Target, subunit IIB of a PTS galactitol transporter from Bacillota: MKKIIVACGSGIATSTVALTKIKTGLESRGKLEDIQFVQTSLSELPTLVEGASVIVTTAQGGDGFGVPVVSGLGLITGIGVDKVIDDIIEKANL

Starting antibody Fv: VH: QVELVQSGAEVKKPGESLKISCKGSGYNFTDLIIGWVRQAPGKGLEWMGIIIPILDLIRYSPSFQGQVTISADKSISTAYLQWSSLKASDTAMYYCATNTIYDSGAWYWGQGTLVTVSS VL: DIALTQPASVSGSPGQSITISCTGTSSDGRRVIAFSWYQQHPGKAPKLMIYDVSKRPSGVSNRFSGSKSGNTASLTISGLQAEDEADYYCSSHAEDSILYVFGGGTKLTVL

Predicted complex (target, then binder):
């Protein structure tokens, strides 16, 4: 089971949009199986980060936990969506 | 710094239409998320819905779905809240509030638009 | 769907500390995340005091602090002053939702 965290910076619900696009992108590549998604904020991230394979954030931050960080902003802007999904797969070793 | 300026107070009769506006400045409008909030006289705050212009995404809180239309015009950096047929129960203060898609912090609020609907 | 429950009122004396609670509940067990707190004086627009549980916007006094335990957020106001007398609203959203909710509001009286 791989754990993917999707984090927002200030409580903005764009992390929900990002999460939806991540699920769609992983499913289309046959990579959605056996994944736990955890949606949180950067403030609460320290209590949730243990065992995570990757952190996807729509804001600056998420560094410093020894877990790879991928920017999810392209999922919101629509620019480079496939690249973001591919980066998630690579960083989480899916 | 984002600045939101809302259209002026309105006095209307039941059954009339209305479109109120919230003009943003100080940031690129497509980088914004805009929400609308209602406060009936003497009552609490209620989120009505949000618009995310870069995604062309609009979502309404359940009690406002089908009751109002949220829209935006990117070319003039303006969000709208619109009724096709006002009711007396629509009498309230209406605020717009904004944040950025970069998820960088505080919501910024407009000054409010008072809408009064009475015969 | 989620609901945020606040006490209807709280009171304190000048110089004291008070805490206002906001408890999130959901019918489907979703977590409530990223609590914010707003202050509203009569006839004025709401002012953001705390966002993302504990962060203060620029220009907000450090007498205001926020915390969370489980699905209950707390706003603490230390060194109460007469100007703190206002209505206070929490706001949050559920996990897997893009919609926000307000609590019912708490009237703070400074005696």
């Amino acid at each position: 089971m791989k754990k993917i965290i999707v984090a927002c910076g200030s409580g903005i619900a764009t992390s929900t949009v990002a999460l939806t696009k991540i699920k769609t992108g992983l499913e289309s590549r046959g990579k959605l199986e056996d994944i736990q998604f955890v949606q949180t904020s950067l403030s609460e991230l320290p209590t949730l980060v243990e065992g995570a394979s990757v952190i996807v954030t729509t804001a600056q931050g998420g560094d410093g936990f020894g877990v790879p960080v991928v920017s999810g902003l392209g999922l919101i802007t629509g620019i480079g969506v496939d690249k973001v999904i591919d980066d998630i797969i690579e960083k989480a070793n899916l | 710094q984002v600045e939101l300026v809302q259209s002026g107070a309105e006095v209307k009769k039941p059954g009339e239409s209305l479109k109120i506006s919230c003009k943003g400045s100080g940031y690129n409008f497509t980088d914004l998320i805009i929400g609308w909030v209602r406060q009936a006289p003497g009552k609490g705050l209620e989120w009505m819905g949000i618009i995310i212009p870069i995604l062309d995404l609009i979502r309404y809180s359940p009690s406002f779905q089908g009751q109002v239309t949220i829209s935006a015009d990117k070319s003039i950096s303006t969000a709208y809240l619109q009724w096709s047929s006002l009711k007396a129960s629509d009498t309230a203060m209406y605020y717009c509030a904004t944040n950025t898609i970069y998820d960088s912090g505080a919501w910024y609020w407009g000054q409010g638009t008072l809408v009064t609907v009475s015969s | 769907d989620i609901a945020l429950t606040q006490p209807a009122s709280v009171s304190g004396s000048p110089g004291q500390s008070i805490t206002i609670s906001c408890t999130g509940t959901s019918s489907d067990g979703r977590r409530v995340i990223a609590f914010s707190w707003y202050q509203q004086h009569p006839g004025k627009a709401p002012k953001l005091m705390i966002y993302d549980v504990s962060k203060r916007p620029s220009g907000v006094s450090n007498r205001f602090s926020g915390s969370k335990s489980g699905n209950t957020a707390s706003l603490t106001i230390s060194g109460l002053q007469a100007e703190d007398e206002a209505d206070y609203y929490c706001s949050s959203h559920a996990e897997d939702s893009i919609l926000y909710v307000f609590g019912g509001g708490t009237k703070l009286t400074v005696l």

The site centres on the target's Gly9–Ser10–Gly11 loop and neighbouring Ile12. The heavy chain (HC) also reaches a largely hydrophobic patch at Leu73, Ile76 and Thr77, while the light chain (LC) meets a more polar stretch from Gln39 to Glu44. Antibody positions carry HC or LC and are numbered sequentially along each chain; unlabelled positions are the target's.

All structures and binding outcomes here are computed, not measured. Each candidate is compared with the parent sequence, the best design so far, and its mutations carry forward only if it does better.

## HC Ile101Arg, HC Tyr102Leu, LC Arg31Ser

Where does this candidate land relative to the parent sequence?

Prediction: Far below it. In the parent, HC Ile101 rests against Ile76, HC Tyr102 meets Leu73, and LC Arg31 hydrogen-bonds to the Gln39 backbone. The candidate cannot be placed reliably, so its contacts are unknown.

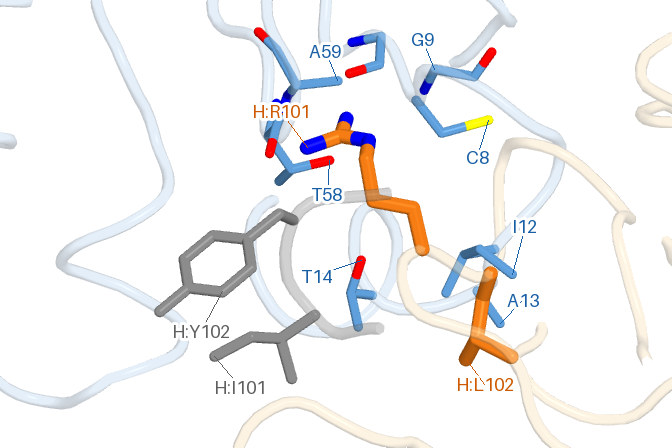
HC Ile101Arg and HC Tyr102Leu overlaid on the parent's pose near target Ile12, Thr14 and Thr58, with old side chains gray, new ones orange and target residues blue. In every panel, a dashed line is a polar contact in that particular model; the text follows the consensus of the predictions, so the two can differ.

## HC Asp103Ile, HC Gly105Ser, LC Asp52Leu

Do these mutations weaken or strengthen the grip?

Prediction: They weaken it greatly. HC Asp103 and HC Gly105 hydrogen-bond to the Ser10 loop, and LC Asp52 to Ser41 and Ser43. Hydrocarbon side chains cannot replace the aspartates' bonds, which may be why no convincing complex emerges.

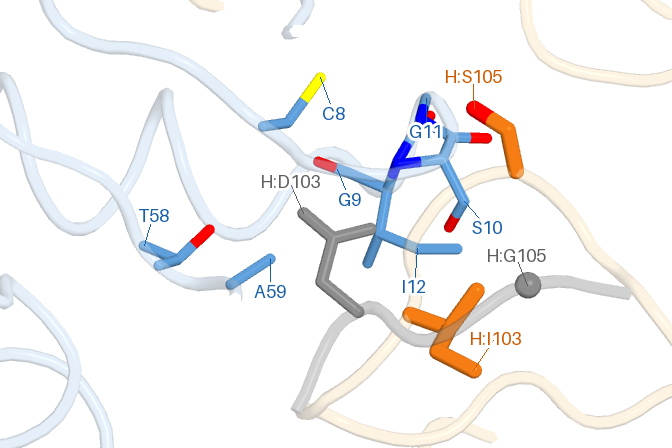
HC Asp103Ile and HC Gly105Ser overlaid on the parent's pose beside target Gly9 and Ser10.

## LC Val53Lys

What should LC Val53Lys do to binding?

Prediction: Probably nothing. Valine only brushes Glu44, while lysine contacts Ser43 and hydrogen-bonds to its backbone. The added contact brings no evident benefit, and valine stays.

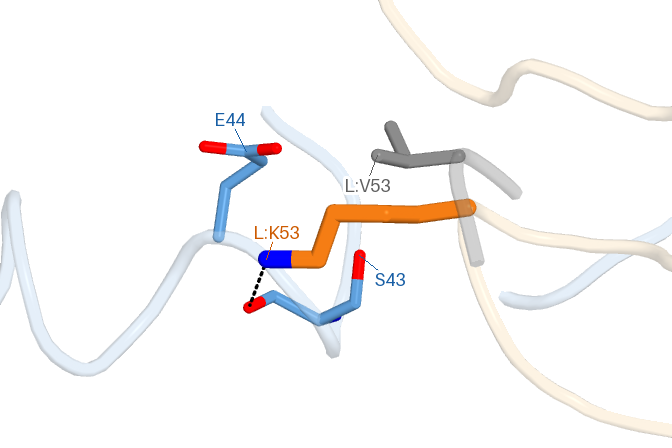
LC Val53Lys beside target Ser43 and Glu44.

## HC Leu55Tyr, HC Asp103Thr

Weaker or stronger with this pair?

Prediction: Much weaker. HC Leu55 normally nestles against Val17 and Ile76, while HC Asp103 holds the loop. Tyrosine may be too bulky, or threonine too short and uncharged, but there is no dependable structure to tell.

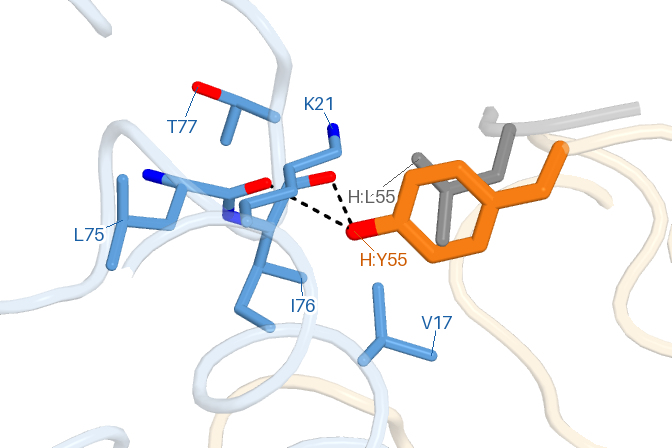
HC Leu55Tyr near target Val17 and Ile76.

## HC Ile54His, HC Asn99Phe, LC Ile98Thr

Where does this trio stand against the parent sequence?

Prediction: Below it. Each position keeps its partners: Thr77 for HC His54, Ile12 for HC Phe99, and Ala13 and Thr16 for LC Thr98. The histidine even adds a hydrogen bond to the Thr77 backbone. However, HC Leu55 loses Val17, which may contribute to the decline.

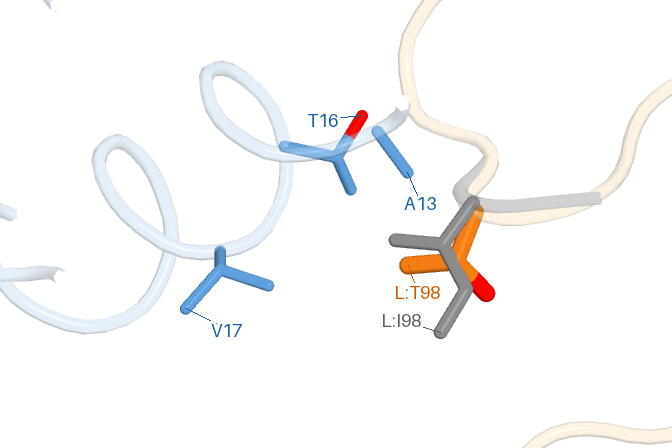
LC Ile98Thr beside target Ala13, Thr16 and Val17.

## HC Leu55His, LC Arg31Ala

Does this pair loosen or tighten the hold?

Prediction: It loosens it sharply. Histidine brings polarity where leucine met Val17 and Ile76, and alanine cannot make arginine's bond to Gln39. Either could matter, and the new binding geometry is uncertain.

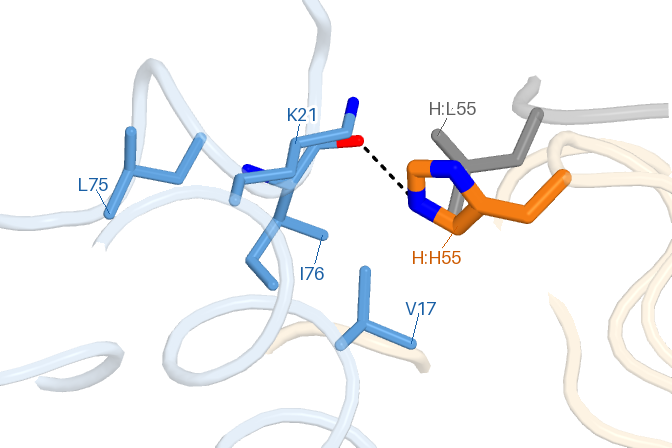
HC Leu55His near target Val17 and Ile76.

## HC Ile101His

What effect should HC Ile101His have?

Prediction: Probably much weaker binding. This mutation alone leaves no trustworthy bound arrangement. A flat, polar ring is plausibly a poor substitute for isoleucine's branched hydrocarbon against Ile76.

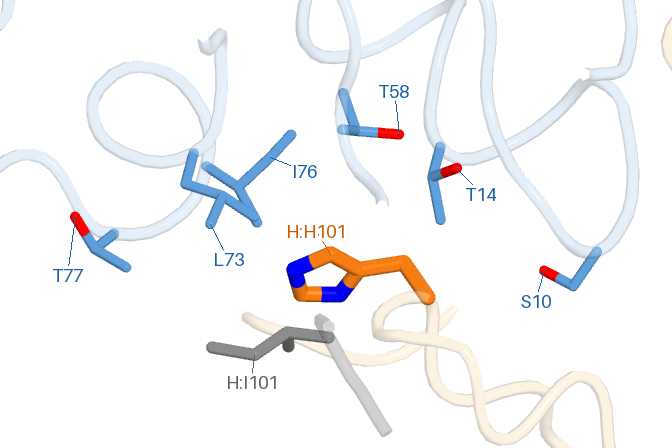
HC Ile101His near target Leu73, Ile76 and Thr77.

## LC Ile33Phe, LC Ile98Phe

Weaker or stronger with two phenylalanines?

Prediction: Stronger, and both carry forward. LC Phe33 keeps Gln39 and adds Thr40, while LC Phe98 keeps Thr16 and trades Ala13 for Val17. The larger rings may fill space better, though neither is tested alone. Elsewhere, LC Arg31 reaches Leu48 and the LC Ala34 backbone bonds to Glu44, but LC Asp52 now sits near that same negatively charged glutamate.

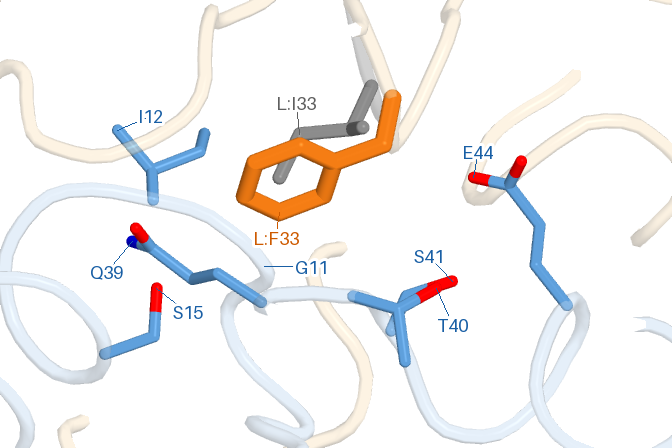
LC Ile33Phe beside target Gln39 and Thr40.

## HC Trp107Tyr

Where does HC Trp107Tyr land relative to the parent sequence?

Prediction: Above it, so it is kept. Tryptophan leans on Ile12, whereas tyrosine lies against Ser10 and hydrogen-bonds to its backbone. HC Asn99 and HC Asp103 also gain bonds to the loop. A richer polar network seems to outweigh losing the contacts of LC Arg31 with Leu48 and LC Glu95 with Gln39.

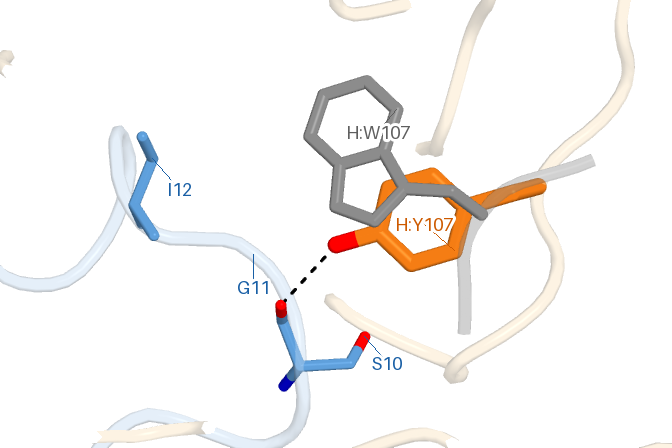
HC Trp107Tyr beside target Ser10, Gly11 and Ile12.

## LC Ala34Arg

Does LC Ala34Arg weaken or strengthen the grip?

Prediction: It weakens it greatly. Arginine retains alanine's backbone bond to Glu44, touches Cys8, Ser10 and Ser41, and bonds to the Gly11 backbone. Yet HC Asn99 and HC Asp103 lose their hydrogen bonds to Ser10. The long side chain apparently disrupts a network worth more than its own contacts.

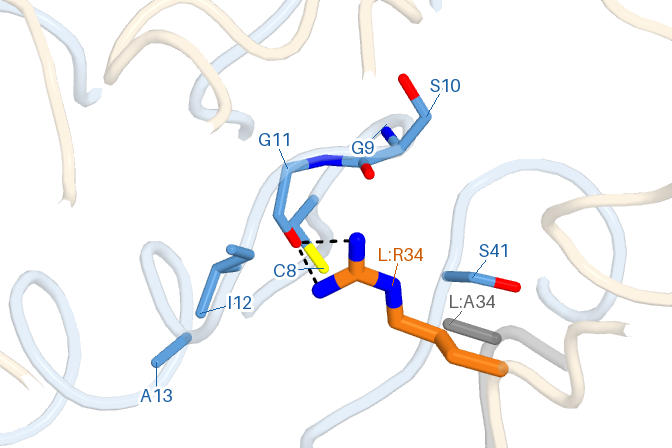
LC Ala34Arg among target Cys8, Ser10, Gly11 and Ser41.

## HC Ile101Asn, LC Ala34Arg, LC Ser97His

What should these three do to binding?

Prediction: Probably weaken it severely. In the parent, these positions meet Ile76, Glu44 and Thr16 respectively; the candidate finds no reliable fit. The arginine already does badly alone and asparagine makes a hydrophobic contact polar, so little can be inferred about the histidine.

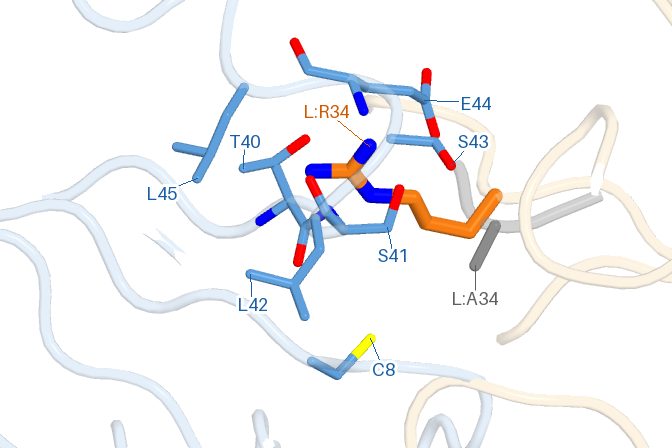
LC Ala34Arg overlaid on the parent's pose near target Ser41 and Glu44.

## HC Tyr102Arg, HC Gly105Met, HC Tyr107Arg

Weaker or stronger with this combination?

Prediction: Weaker. HC Arg102 still meets Leu73, and HC Met105 merely grazes Ser10 where glycine had no lasting contact. HC Arg107 gives up tyrosine's hold on Ser10, while HC Asn99 and HC Asp103 lose bonds to the loop. That frayed network is a likely cause.

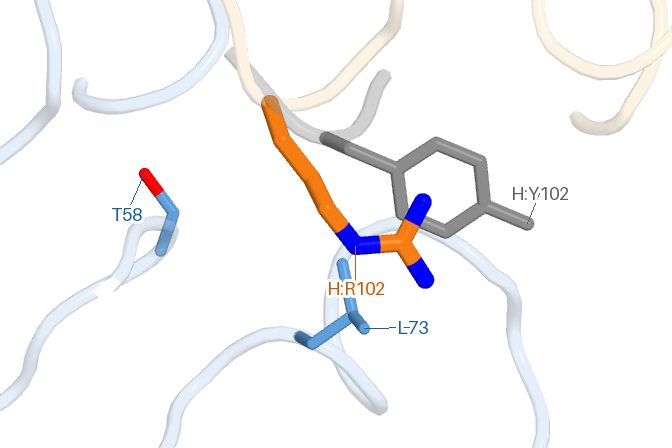
HC Tyr102Arg near target Thr58 and Leu73.

## LC His93Gly, LC Asp96Gly, LC Tyr100Arg

Where does this candidate fall against the parent sequence?

Prediction: Above it, and all three are retained. LC Gly93 gives up hydrogen bonds to Ile12 and Thr16. LC Gly96 loses a salt bridge to Lys23 but keeps its backbone bond to Gln39.

LC Tyr100 has no stable contact in this parent, whereas arginine bonds to the Ser10 backbone and lies along Ile12. LC Phe33 also gains Ile12, and LC Glu95 regains Gln39. These gains may offset the losses, which include a few elsewhere, but no mutation can be credited individually.

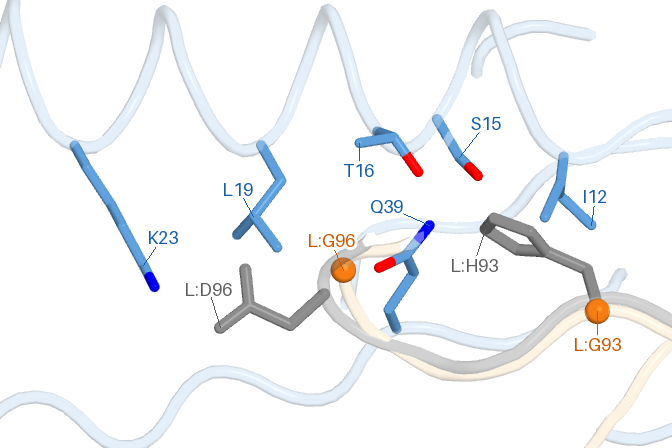
LC His93Gly and LC Asp96Gly near target Ile12, Thr16, Lys23 and Gln39.

## HC Pro53Ile, LC Asp52Gly

Do these mutations loosen or tighten the hold?

Prediction: They tighten it, and both join the parent sequence. Neither HC Pro53 nor its replacement steadily touches the target. LC Gly52 sheds aspartate's side-chain bonds to Ser41 and Ser43 but keeps a backbone bond to Ser43, and the negative charge beside Glu44 disappears. Less repulsion may help, as may new packing of HC Ile33 against Thr14, LC Phe33 against Cys8 and LC Ala34 against Ile12. Replacing the proline could also act indirectly.

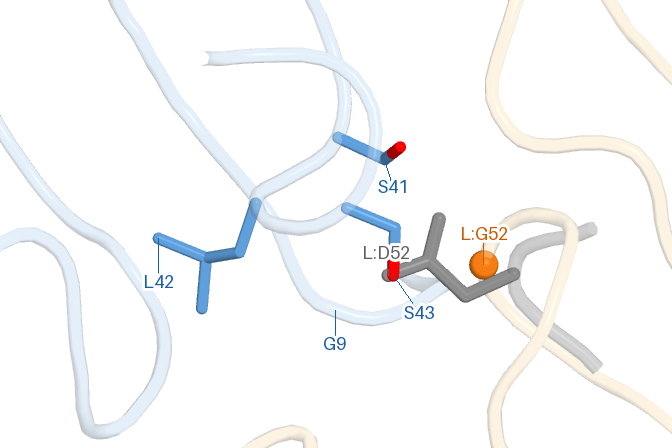
LC Asp52Gly beside target Ser41 and Ser43.

## HC Tyr102Phe, HC Asp103Tyr

What should we expect from this pair?

Prediction: Probably weaker binding. HC Phe102 keeps Leu73 and adds Thr77, but HC Tyr103 disengages from the target. Aspartate's carboxylate had bonded to the backbone of Gly9, Ser10 and Gly11, and new loop contacts from HC Ser104 and HC Gly105 seem unable to compensate.

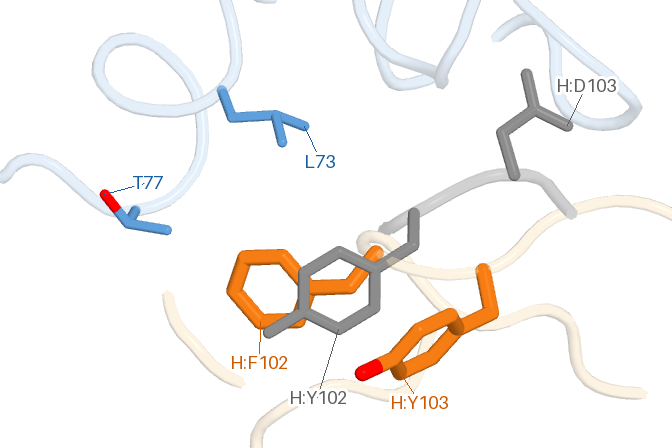
HC Asp103Tyr and HC Tyr102Phe with target Leu73 and Thr77, the parent overlaid on the candidate's pose.

## HC Leu57Arg, HC Ile101Leu

Weaker or stronger with these two?

Prediction: Weaker. HC Leu57 and its replacement both just skim Val17. HC Leu101 keeps Ile76 but loses isoleucine's contact with Leu73, and the recently gained packing against Thr14, Cys8 and Ile12 disappears. Side-chain branching may matter here, although the arginine could share the blame.

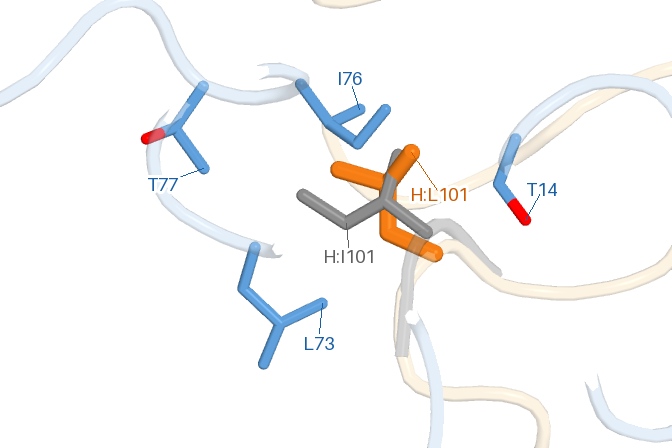
HC Ile101Leu near target Leu73 and Ile76.

## What this target wants

The best design combines HC Pro53Ile and HC Trp107Tyr with the LC mutations Ile33Phe, Asp52Gly, His93Gly, Asp96Gly, Ile98Phe and Tyr100Arg. It is predicted to be far better than the start, with a confidently modelled interface.

Its sequence: VH: QVELVQSGAEVKKPGESLKISCKGSGYNFTDLIIGWVRQAPGKGLEWMGIIIIILDLIRYSPSFQGQVTISADKSISTAYLQWSSLKASDTAMYYCATNTIYDSGAYYWGQGTLVTVSS VL: DIALTQPASVSGSPGQSITISCTGTSSDGRRVFAFSWYQQHPGKAPKLMIYGVSKRPSGVSNRFSGSKSGNTASLTISGLQAEDEADYYCSSGAEGSFLRVFGGGTKLTVL

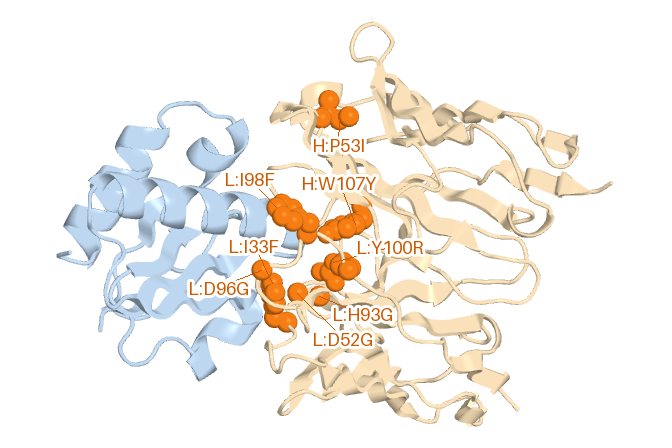
The final complex, with the target pale blue, the antibody pale orange and mutated side chains as orange spheres.

The predictions favor a hydrogen-bond network around the target's Ser10 loop: a compact carboxylate at HC Asp103, supported by polar groups from HC Asn99, HC Tyr107 and LC Arg100. They also favor hydrophobic packing, with branched HC Ile101 against Leu73 and Ile76, HC Tyr102's ring against Leu73, and HC Leu55 against Val17.

On the light chain, the favored combinations put aromatic rings at LC Phe33 and LC Phe98, facing Gln39 and Thr16 respectively, and glycines at LC Gly52 and LC Gly96, where the backbone does the bonding. Glu44 keeps a positive partner in LC Lys68.

The predictions argue against polar replacements for HC Ile101, arginine in place of LC Ala34 and, more tentatively, negative charge beside Glu44. Above all, they discourage adding contacts at the expense of the hydrogen-bond network around Ser10.